Student: The target is the DUF1508 domain-containing protein from Nisaea.

Target sequence: MIEIYIECWASPDGIRYPWSIWQDGRQVDSSHATSLYENPDEAEEAARKYCNDVLKTSPSNVVRL

Starting antibody design, VH then VL: VH: EVQLQQSGAELVRPGALVKLSCKASGFSITGRFVHWVKQRPEQGLEWIGWIDTGDGEAIYDPRFRGKASITADTSSNTAYLQLSSLTSEDAAVYYCATIAGDGGRARLYWGQGTTLTVSA VL: DIQMTQSPSSLFASLGGKVTITCKASQDISNELAWFQHKPGKGPRLLIHYASKLEPGIPSRFSGSGSGRDYSFSISNLEPEDIATYYCLQSWSLKTFGGGTKLEIK

Modelled complex:
Amino acid sequence: MIEIYIECWASPDGIRYPWSIWQDGRQVDSSHATSLYENPDEAEEAARKYCNDVLKTSPSNVVRL
Amino acid sequence: EVQLQQSGAELVRPGALVKLSCKASGFSITGRFVHWVKQRPEQGLEWIGWIDTGDGEAIYDPRFRGKASITADTSSNTAYLQLSSLTSEDAAVYYCATIAGDGGRARLYWGQGTTLTVSA
Amino acid sequence: DIQMTQSPSSLFASLGGKVTITCKASQDISNELAWFQHKPGKGPRLLIHYASKLEPGIPSRFSGSGSGRDYSFSISNLEPEDIATYYCLQSWSLKTFGGGTKLEIK
Repeated sequence: MIEIYIECWASPDGIRYPWSIWQDGRQVDSSHATSLYENPDEAEEAARKYCNDVLKTSPSNVVRL
Repeated sequence: EVQLQQSGAELVRPGALVKLSCKASGFSITGRFVHWVKQRPEQGLEWIGWIDTGDGEAIYDPRFRGKASITADTSSNTAYLQLSSLTSEDAAVYYCATIAGDGGRARLYWGQGTTLTVSA
Repeated sequence: DIQMTQSPSSLFASLGGKVTITCKASQDISNELAWFQHKPGKGPRLLIHYASKLEPGIPSRFSGSGSGRDYSFSISNLEPEDIATYYCLQSWSLKTFGGGTKLEIK
């Protein structure tokens, strides 16, 4: 089971939407605090691309907090 | 068992400094975002800030800049909230939270809360 | 920063009934809105994220809707365990809780 979490990181210089990727309840990767801050849709797109390209599977769930 | 265990209740004097702890068990806090939330019965919940334990960077709500300092020690698997220059406005229950999993699925876990009392 | 105006501040309702709570943001938050249940002595419990997505394990009688600045949260078929304070949380820019809604069931 692959799950993506997209959280909001706000700094004085901009808004970021870091993602983390979880496999069977264990975090297998995450974006850095300096990742994209444009909008959460771009963060989700990047995380889904990682799942497809690196993990070779689609996520079962995407959670936005 | 996955849990966040917070330090015990604190009674402090105005103007003092306090450091609250949030220890993870059943998982590592390394590479996590750990949040701190303040709860007062009449004012509800307030997000204080969070730390990215991957690089040690913390972010704060503007209302808590200069008041709160969030740190983490990954070697002890513990996050900390330090509050300075305490006043009666700081008396509250403080919660830590993070996304974690126990080998089944990921979800948002919360500590049990730490009650801070500031004596007049 | 974004302000969240949550209404009403308190509610009385009947068992088996339905309640609706609203949150209005000071700006468009693009569905970055969650709903939490908070009971005394426990940490808050995530019910709904991204305005309308139900957290796994949460009963389907909880629901959320809305977009832009205006968001709603409903509980149908009210049960005694639904007595709690409910909060919205925006996560578009920093994180801001609504003022909370204390729900009492009669």

The structures and every change in binding here are computed predictions, not measurements.

Student: I'll call the heavy chain HC and the light chain LC, each numbered sequentially. Take HC Ile59Phe in CDR-H2, HC Ile99Gln and HC Arg105Tyr in CDR-H3, and LC Lys95Glu in CDR-L3. Is this design likely to gain or lose affinity for the target?

Tutor: Likely to lose affinity, and by a wide margin. In the reference, HC Ile59 packs on target Trp9 and Ala10, HC Ile99 on target Tyr5, Glu7 and Trp22. HC Arg105 forms a salt bridge with target Glu3, and the LC Lys95 side chain hydrogen-bonds to the backbone of target Leu65. None of the four new side chains can be placed with confidence. Tyr cannot replace the salt bridge, which may be part of the loss, but the replacements aren't separated. The starting design remains the reference.

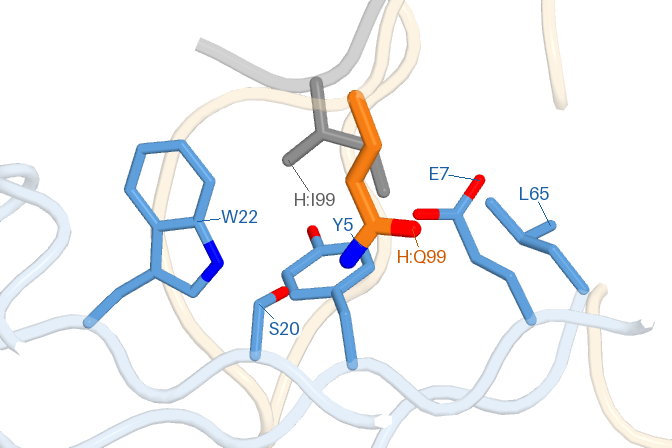
Close-up of HC Ile99Gln laid onto the earlier design's pose, with the old side chain gray, the new one orange, and target Tyr5, Glu7, Ser20, Trp22 and Leu65 blue. These views use one predicted model apiece and draw its polar contacts as dashes; some don't hold up in repeat predictions, and the text doesn't count them.

Student: Suppose HC Phe33Arg, in CDR-H1, and LC Lys95Phe are introduced together. What happens to binding?

Tutor: It would probably weaken greatly. HC Phe33 packs on target Glu7, Trp9 and Pro18, and LC Lys95 holds the backbone of target Leu65. The model gives neither new side chain a reliable position. A charged Arg probably suits the surface around target Trp9 and Pro18 less well than an aromatic ring, though LC Lys95Phe could be equally to blame. The reference stands.

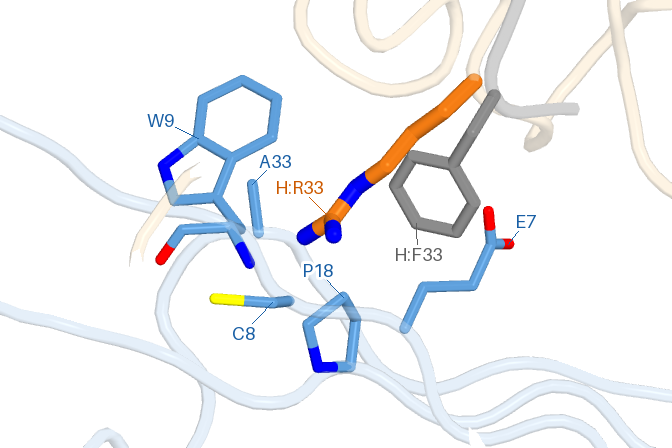
Close-up of HC Phe33Arg laid onto the earlier design's pose, near target Glu7, Cys8, Trp9, Pro18 and Ala33.

Student: Would a design with HC Phe33Tyr and HC Gly101Asn, the second in CDR-H3, be preferred over the reference?

Tutor: Yes, it is predicted to bind better. HC Tyr33 keeps an aromatic ring but now packs only on target Pro18. HC Gly101 had just grazed target Trp22 and Gly25; HC Asn101 packs on Gly25, and the backbone of nearby HC Gly104 gains a hydrogen bond with the backbone of that same glycine. The new contacts at Gly25 may account for the gain, but the pair was not split. Both replacements are carried forward in the new reference.

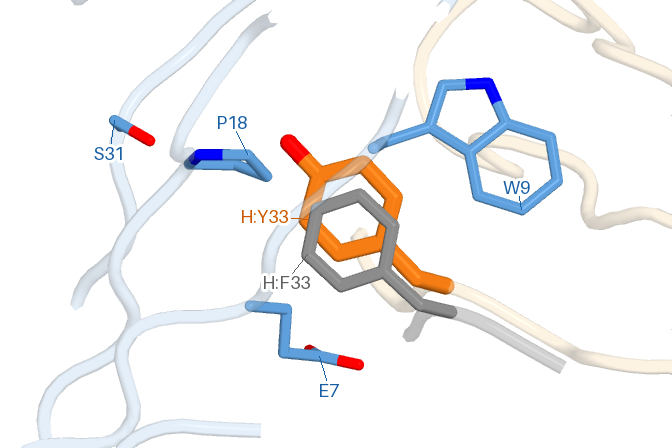
Close-up of HC Phe33Tyr, near target Glu7, Trp9, Pro18 and Ser31.

Student: Now LC Lys95Arg, alone. Is it likely to gain or lose affinity?

Tutor: Likely to lose a great deal of affinity. LC Lys95 hydrogen-bonds to the backbone of target Leu65, while the model cannot settle on a position for Arg. Both residues are positively charged, so charge alone is evidently not enough; the bulkier Arg may fit poorly. With no other replacement present, the predicted loss belongs to this one. The reference keeps Lys95.

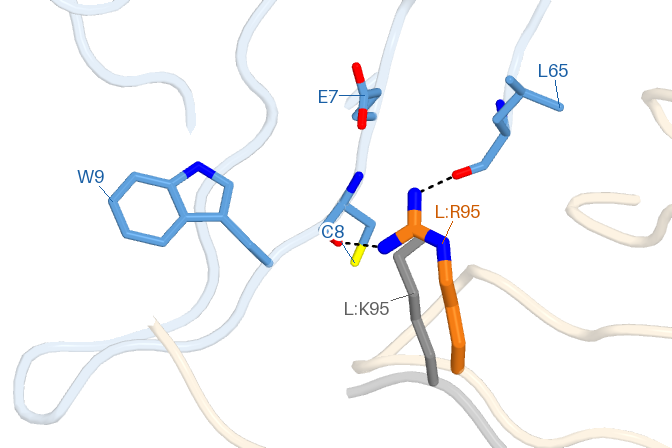
Close-up of LC Lys95Arg, near target Glu7, Cys8, Trp9 and Leu65.

Student: Suppose we introduce HC Ile59Leu, HC Ile99Phe, HC Ala100Leu in CDR-H3, and LC His49Tyr in the light-chain framework. What happens?

Tutor: Binding would probably weaken severely. HC Ile59 packs on target Trp9, Ala10 and Ser11, and HC Ile99 on target Tyr5 and Trp22. HC Ala100 only skims Trp22 and Gly25. LC His49 packs on target Val63 and hydrogen-bonds to the backbone of Arg64. All four replacements lack a dependable modelled position. Three of them add bulk, so crowding is a possible cause, but no single one can be blamed. The reference is unchanged.

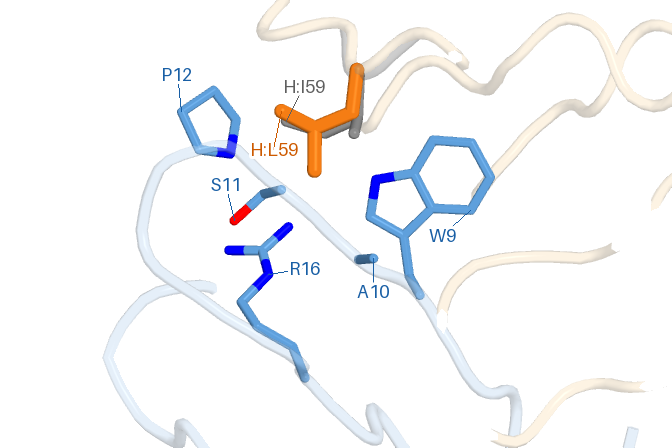
Close-up of HC Ile59Leu laid onto the earlier design's pose, near target Trp9, Ala10, Ser11, Pro12 and Arg16.

Student: Would HC Tyr33Asp with HC Leu108Met, in CDR-H3, be preferred over the reference?

Tutor: No, the reference is predicted to bind far better. HC Tyr33 packs on target Pro18, and HC Leu108 makes only slight contact with Tyr5 and Leu65. Neither new side chain is placed reliably. Asp has no ring to pack on Pro18, which may contribute, though the two replacements came together. HC Tyr33 and HC Leu108 stay.

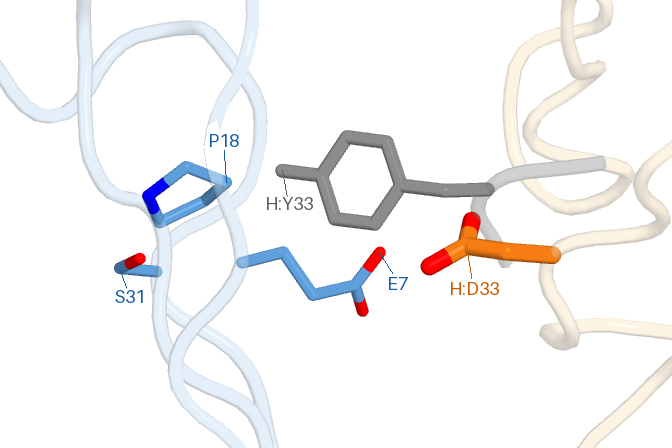
Close-up of HC Tyr33Asp, near target Glu7, Pro18 and Ser31.

Student: Consider HC Asp52His, in CDR-H2, by itself. Gain or loss?

Tutor: Likely a large gain in affinity. HC Asp52 has no stable contact with the target in the reference. HC His52 packs on target Trp9 and His32, where an aromatic side chain probably suits the surface better than an acid. Around it, HC Tyr33 also packs on Glu7 and His32, and HC Asp55 hydrogen-bonds to His32. Some contacts disappear, including the backbone bond between HC Gly104 and target Gly25, yet the predicted balance is strongly favorable. HC His52 joins the reference.

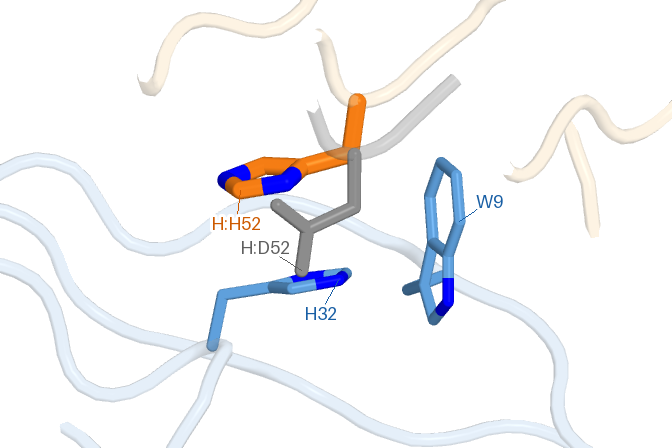
Close-up of HC Asp52His, near target Trp9 and His32.

Student: Suppose HC His35Arg in CDR-H1, HC Gly104Ser and HC Leu108Arg in CDR-H3, and LC Ser93Arg in CDR-L3 go in together. What happens to binding?

Tutor: It would probably weaken dramatically. The original residues make only light contacts: HC His35 with target Glu7, HC Gly104 with Asp24 and Gly25, HC Leu108 with Tyr5, and LC Ser93 with Cys8 and Ile15. None of the replacements gets a trustworthy position. Three bulky, charged Arg residues may be hard to accommodate, but their effects cannot be separated. The reference holds.

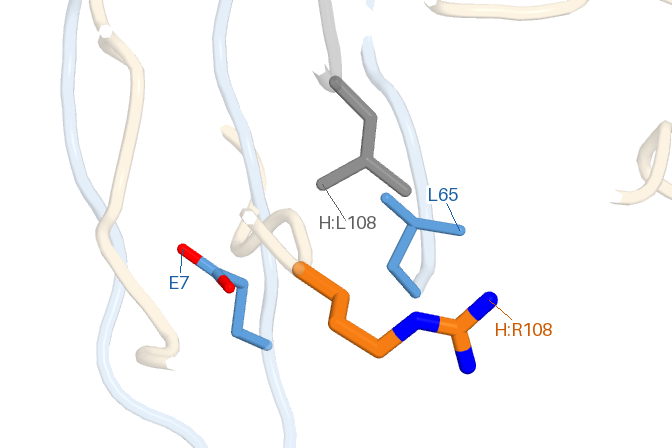
Close-up of HC Leu108Arg laid onto the earlier design's pose, near target Glu7 and Leu65.

Student: Would HC Ile59Trp plus HC Ala100Gly be preferred?

Tutor: No, the reference is predicted to bind far better. Here the model does place HC Trp59, but it packs on target Ala10, Ser11 and Pro12 and gives up Trp9. HC His52 also loses its packing on Trp9, and LC Leu46 loses Leu65. HC Gly100 makes no lasting contact. New contacts appear too, such as HC Glu57 hydrogen-bonding to His32, but they don't rescue the prediction. Trp's size may disturb the packing around Trp9; the pair leaves that unproven. The reference keeps HC Ile59 and HC Ala100.

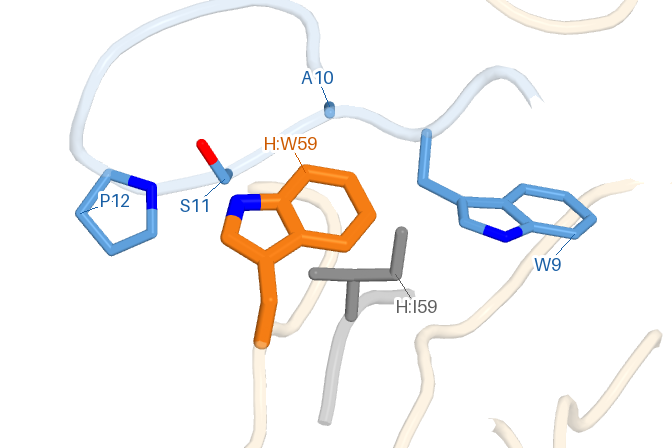
Close-up of HC Ile59Trp, near target Trp9, Ala10, Ser11 and Pro12.

Student: HC Arg32Lys, in CDR-H1, is a single replacement. Is it likely to gain or lose affinity?

Tutor: Likely to lose much affinity. Yet HC Lys32 keeps the positive charge and still packs on target Trp22, as HC Arg32 does. HC Gly104 regains its backbone bond with Gly25, while HC Arg105 stops packing on Glu3. Those modest changes don't explain so large a predicted drop. HC Arg32 remains in the reference.

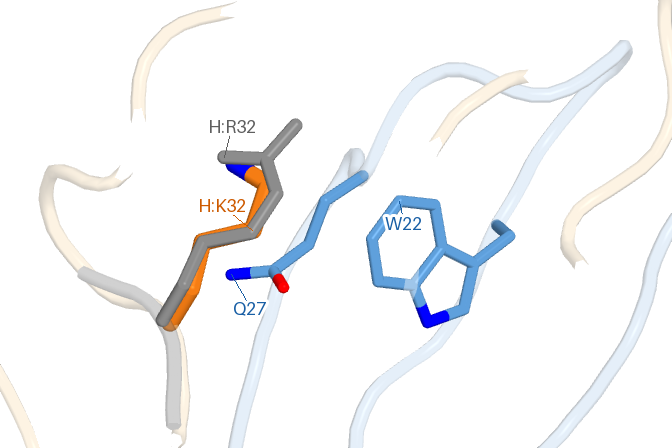
Close-up of HC Arg32Lys, near target Trp22 and Gln27.

Student: Suppose HC Asp55Asn in CDR-H2, HC Ala106Pro and HC Leu108Ile in CDR-H3, and LC Pro56Val in CDR-L2 are combined. What then?

Tutor: Binding would probably weaken heavily. HC Asp55 hydrogen-bonds to target His32, and LC Pro56 packs on Asn61. HC Leu108 merely brushes Tyr5. HC Ala106 uses its backbone to hydrogen-bond with Glu3 and Tyr5 while packing on Trp22. No replacement has a confident position. Proline restricts the backbone, so HC Ala106Pro may upset those bonds, but the other three could matter as well. The reference is retained.

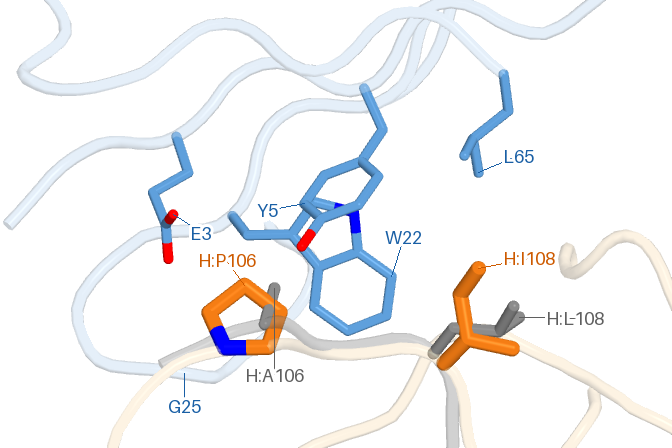
Close-up of HC Ala106Pro and HC Leu108Ile, near target Glu3, Tyr5, Trp22, Gly25 and Leu65.

Student: Would HC Ile51Phe, in CDR-H2, be preferred over the reference?

Tutor: No, the reference is predicted to bind better, though the gap is smaller than in many of these comparisons. HC Ile51 lightly touches target Trp9; HC Phe51 has no persistent contact. HC His52 gains a hydrogen bond to His32, while HC Arg105 loses its packing on Glu3. The larger ring may simply fit less well. HC Ile51 stays.

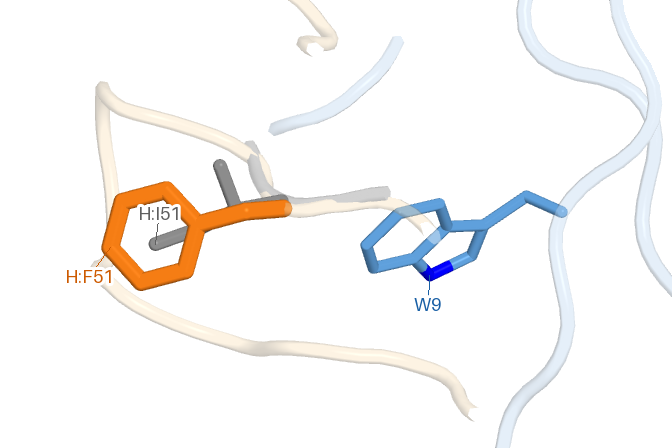
Close-up of HC Ile51Phe, near target Trp9.

Student: Next, HC Gly31Asn and HC Arg32Lys in CDR-H1, HC His52Tyr in CDR-H2, and LC Glu32Leu in CDR-L1. Gain or loss?

Tutor: Likely to gain affinity. HC Asn31 keeps the backbone hydrogen bond to target Gln27, and HC Lys32 packs on Trp22 and Gln27. HC Tyr52 preserves the aromatic packing on Trp9 and His32. LC Leu32 still packs on Pro40 and Arg64 but loses the salt bridge that LC Glu32 made with Arg64. HC Glu57 gains packing on Trp9, while HC Asp55 loses its bond to His32. The contacts don't show which replacement helps, and HC Arg32Lys scored poorly alone, so its effect seems to depend on context. All four enter the new reference.

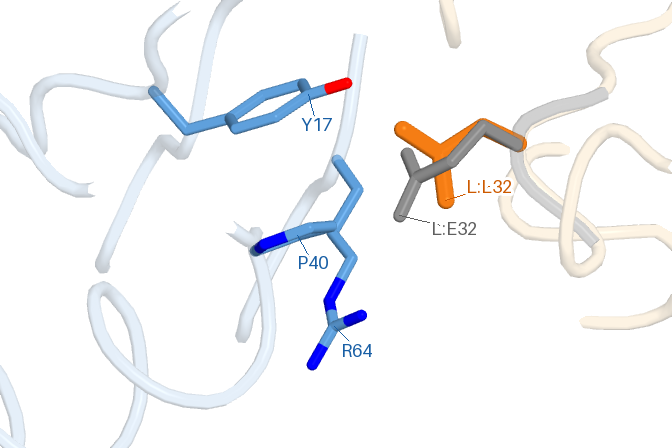
Close-up of LC Glu32Leu, near target Tyr17, Pro40 and Arg64.

Student: Suppose HC Asn101Tyr is introduced alone. What happens to binding?

Tutor: It would probably weaken sharply. HC Asn101 packs on target Gly25 and shares a backbone-to-backbone hydrogen bond with it. HC Tyr101 has no well-defined position in the model. Tyr is much larger than Asn, so it may not fit there. This replacement stands alone, so the predicted loss is its own. The reference keeps HC Asn101.

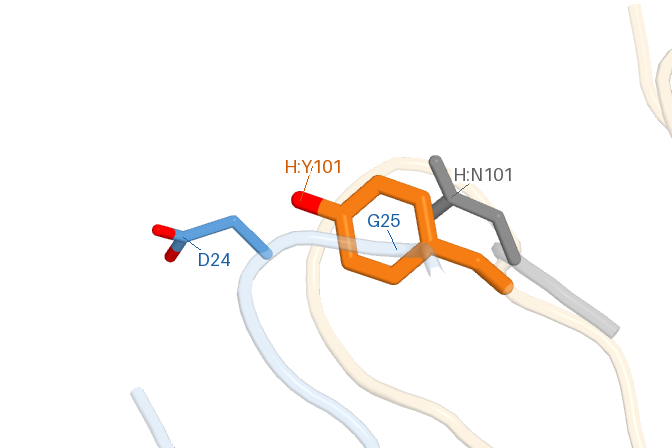
Close-up of HC Asn101Tyr, near target Asp24 and Gly25.

Student: Would HC Trp50Phe in CDR-H2, with LC His49Ile in the framework and LC Trp92Phe and LC Leu94Phe in CDR-L3, be preferred?

Tutor: No, the reference is predicted to bind far better. HC Trp50 packs on target Cys8 and Trp9, and its side chain hydrogen-bonds to the backbone of Cys8. LC His49 packs on Val63. LC Trp92 packs on Tyr17 and Pro40 and makes a backbone hydrogen bond to Tyr17. LC Leu94 has only faint contacts with Cys8, Ala10 and Ile15. All four new side chains are poorly resolved. Phe cannot replace the hydrogen bond from HC Trp50's side chain, a plausible but unisolated cause. The reference is kept.

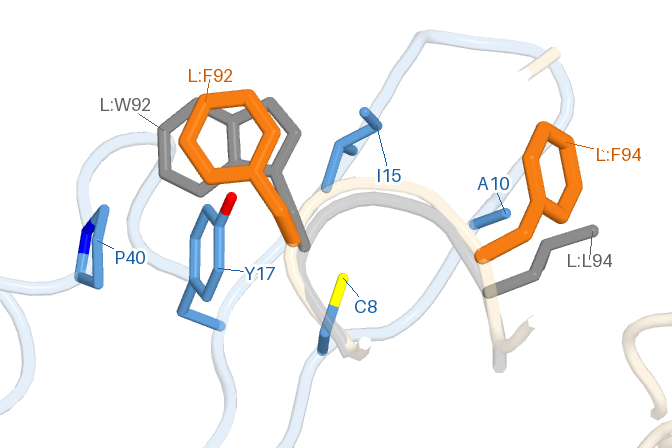
Close-up of LC Trp92Phe and LC Leu94Phe, near target Cys8, Ala10, Ile15, Tyr17 and Pro40.

Student: Take HC Tyr52Asp and HC Gly54Ser in CDR-H2, HC Asn101Ser in CDR-H3, and LC Glu55Gln in CDR-L2. Is this design likely to gain or lose affinity?

Tutor: Likely to lose affinity, again by a wide margin. HC Tyr52 packs on target Trp9 and His32; HC Asp52 makes no stable contact, plausibly because it has no ring to pack there. HC Ser101 still packs on Gly25 but loses its own backbone bond, though HC Gly104 gains one. HC Gly54 has no steady contact before or after replacement. LC Gln55 gains hydrogen bonds to Tyr5 and Asn61, which evidently isn't enough. The shares of the four remain unknown, and the reference is unchanged.

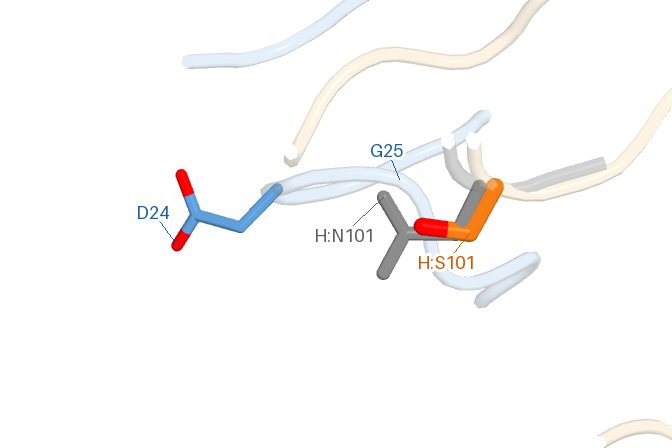
Close-up of HC Asn101Ser, near target Asp24 and Gly25.

Student: Which design is the overall best, then?

Tutor: The one that brought in HC Tyr52 and LC Leu32. Relative to the start it carries HC Gly31Asn, HC Arg32Lys, HC Phe33Tyr, HC Asp52Tyr, HC Gly101Asn and LC Glu32Leu, and it is predicted to bind far better.

Best design, VH then VL: VH: EVQLQQSGAELVRPGALVKLSCKASGFSITNKYVHWVKQRPEQGLEWIGWIYTGDGEAIYDPRFRGKASITADTSSNTAYLQLSSLTSEDAAVYYCATIANDGGRARLYWGQGTTLTVSA VL: DIQMTQSPSSLFASLGGKVTITCKASQDISNLLAWFQHKPGKGPRLLIHYASKLEPGIPSRFSGSGSGRDYSFSISNLEPEDIATYYCLQSWSLKTFGGGTKLEIK

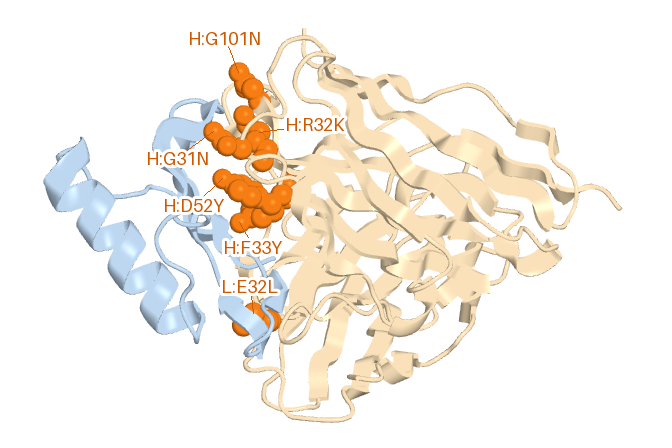
The whole final complex, with the target pale blue, the binder pale orange, and side chains that differ from the start shown as orange spheres.

Student: What does this target want from a binder?

Tutor: The predictions favor an aromatic side chain at HC 52, against target Trp9 and His32. His gives a large gain there on its own, Tyr keeps the packing, and Asp makes little use of the site. HC 33 also seems to want an aromatic residue: Tyr appears in the best design, while Arg and Asp both fall in losing combinations.

At HC 101, favor Asn beside target Gly25 and avoid Tyr; Ser is doubtful, having been tried only in company. At LC 95, keep Lys for the backbone of Leu65. Arg fails alone, and Glu and Phe fail in combinations.

Keep HC Ile51, since Phe is predicted to be worse. Keeping HC Ile59 and HC Ile99 as compact, greasy contacts is sensible, as is keeping HC Trp50 and LC Trp92 as broad aromatic ones, but no replacement at those four was tested alone. HC Ala106 contributes through its backbone, so Pro is a risk there.

Two positions call for caution. HC Lys32 looks harmful alone yet belongs to the best design. LC Leu32 shows that the salt bridge to target Arg64 can be given up in that setting, not that losing it helps. Above all, avoid putting charge or bulk into packed positions on the strength of one attractive contact.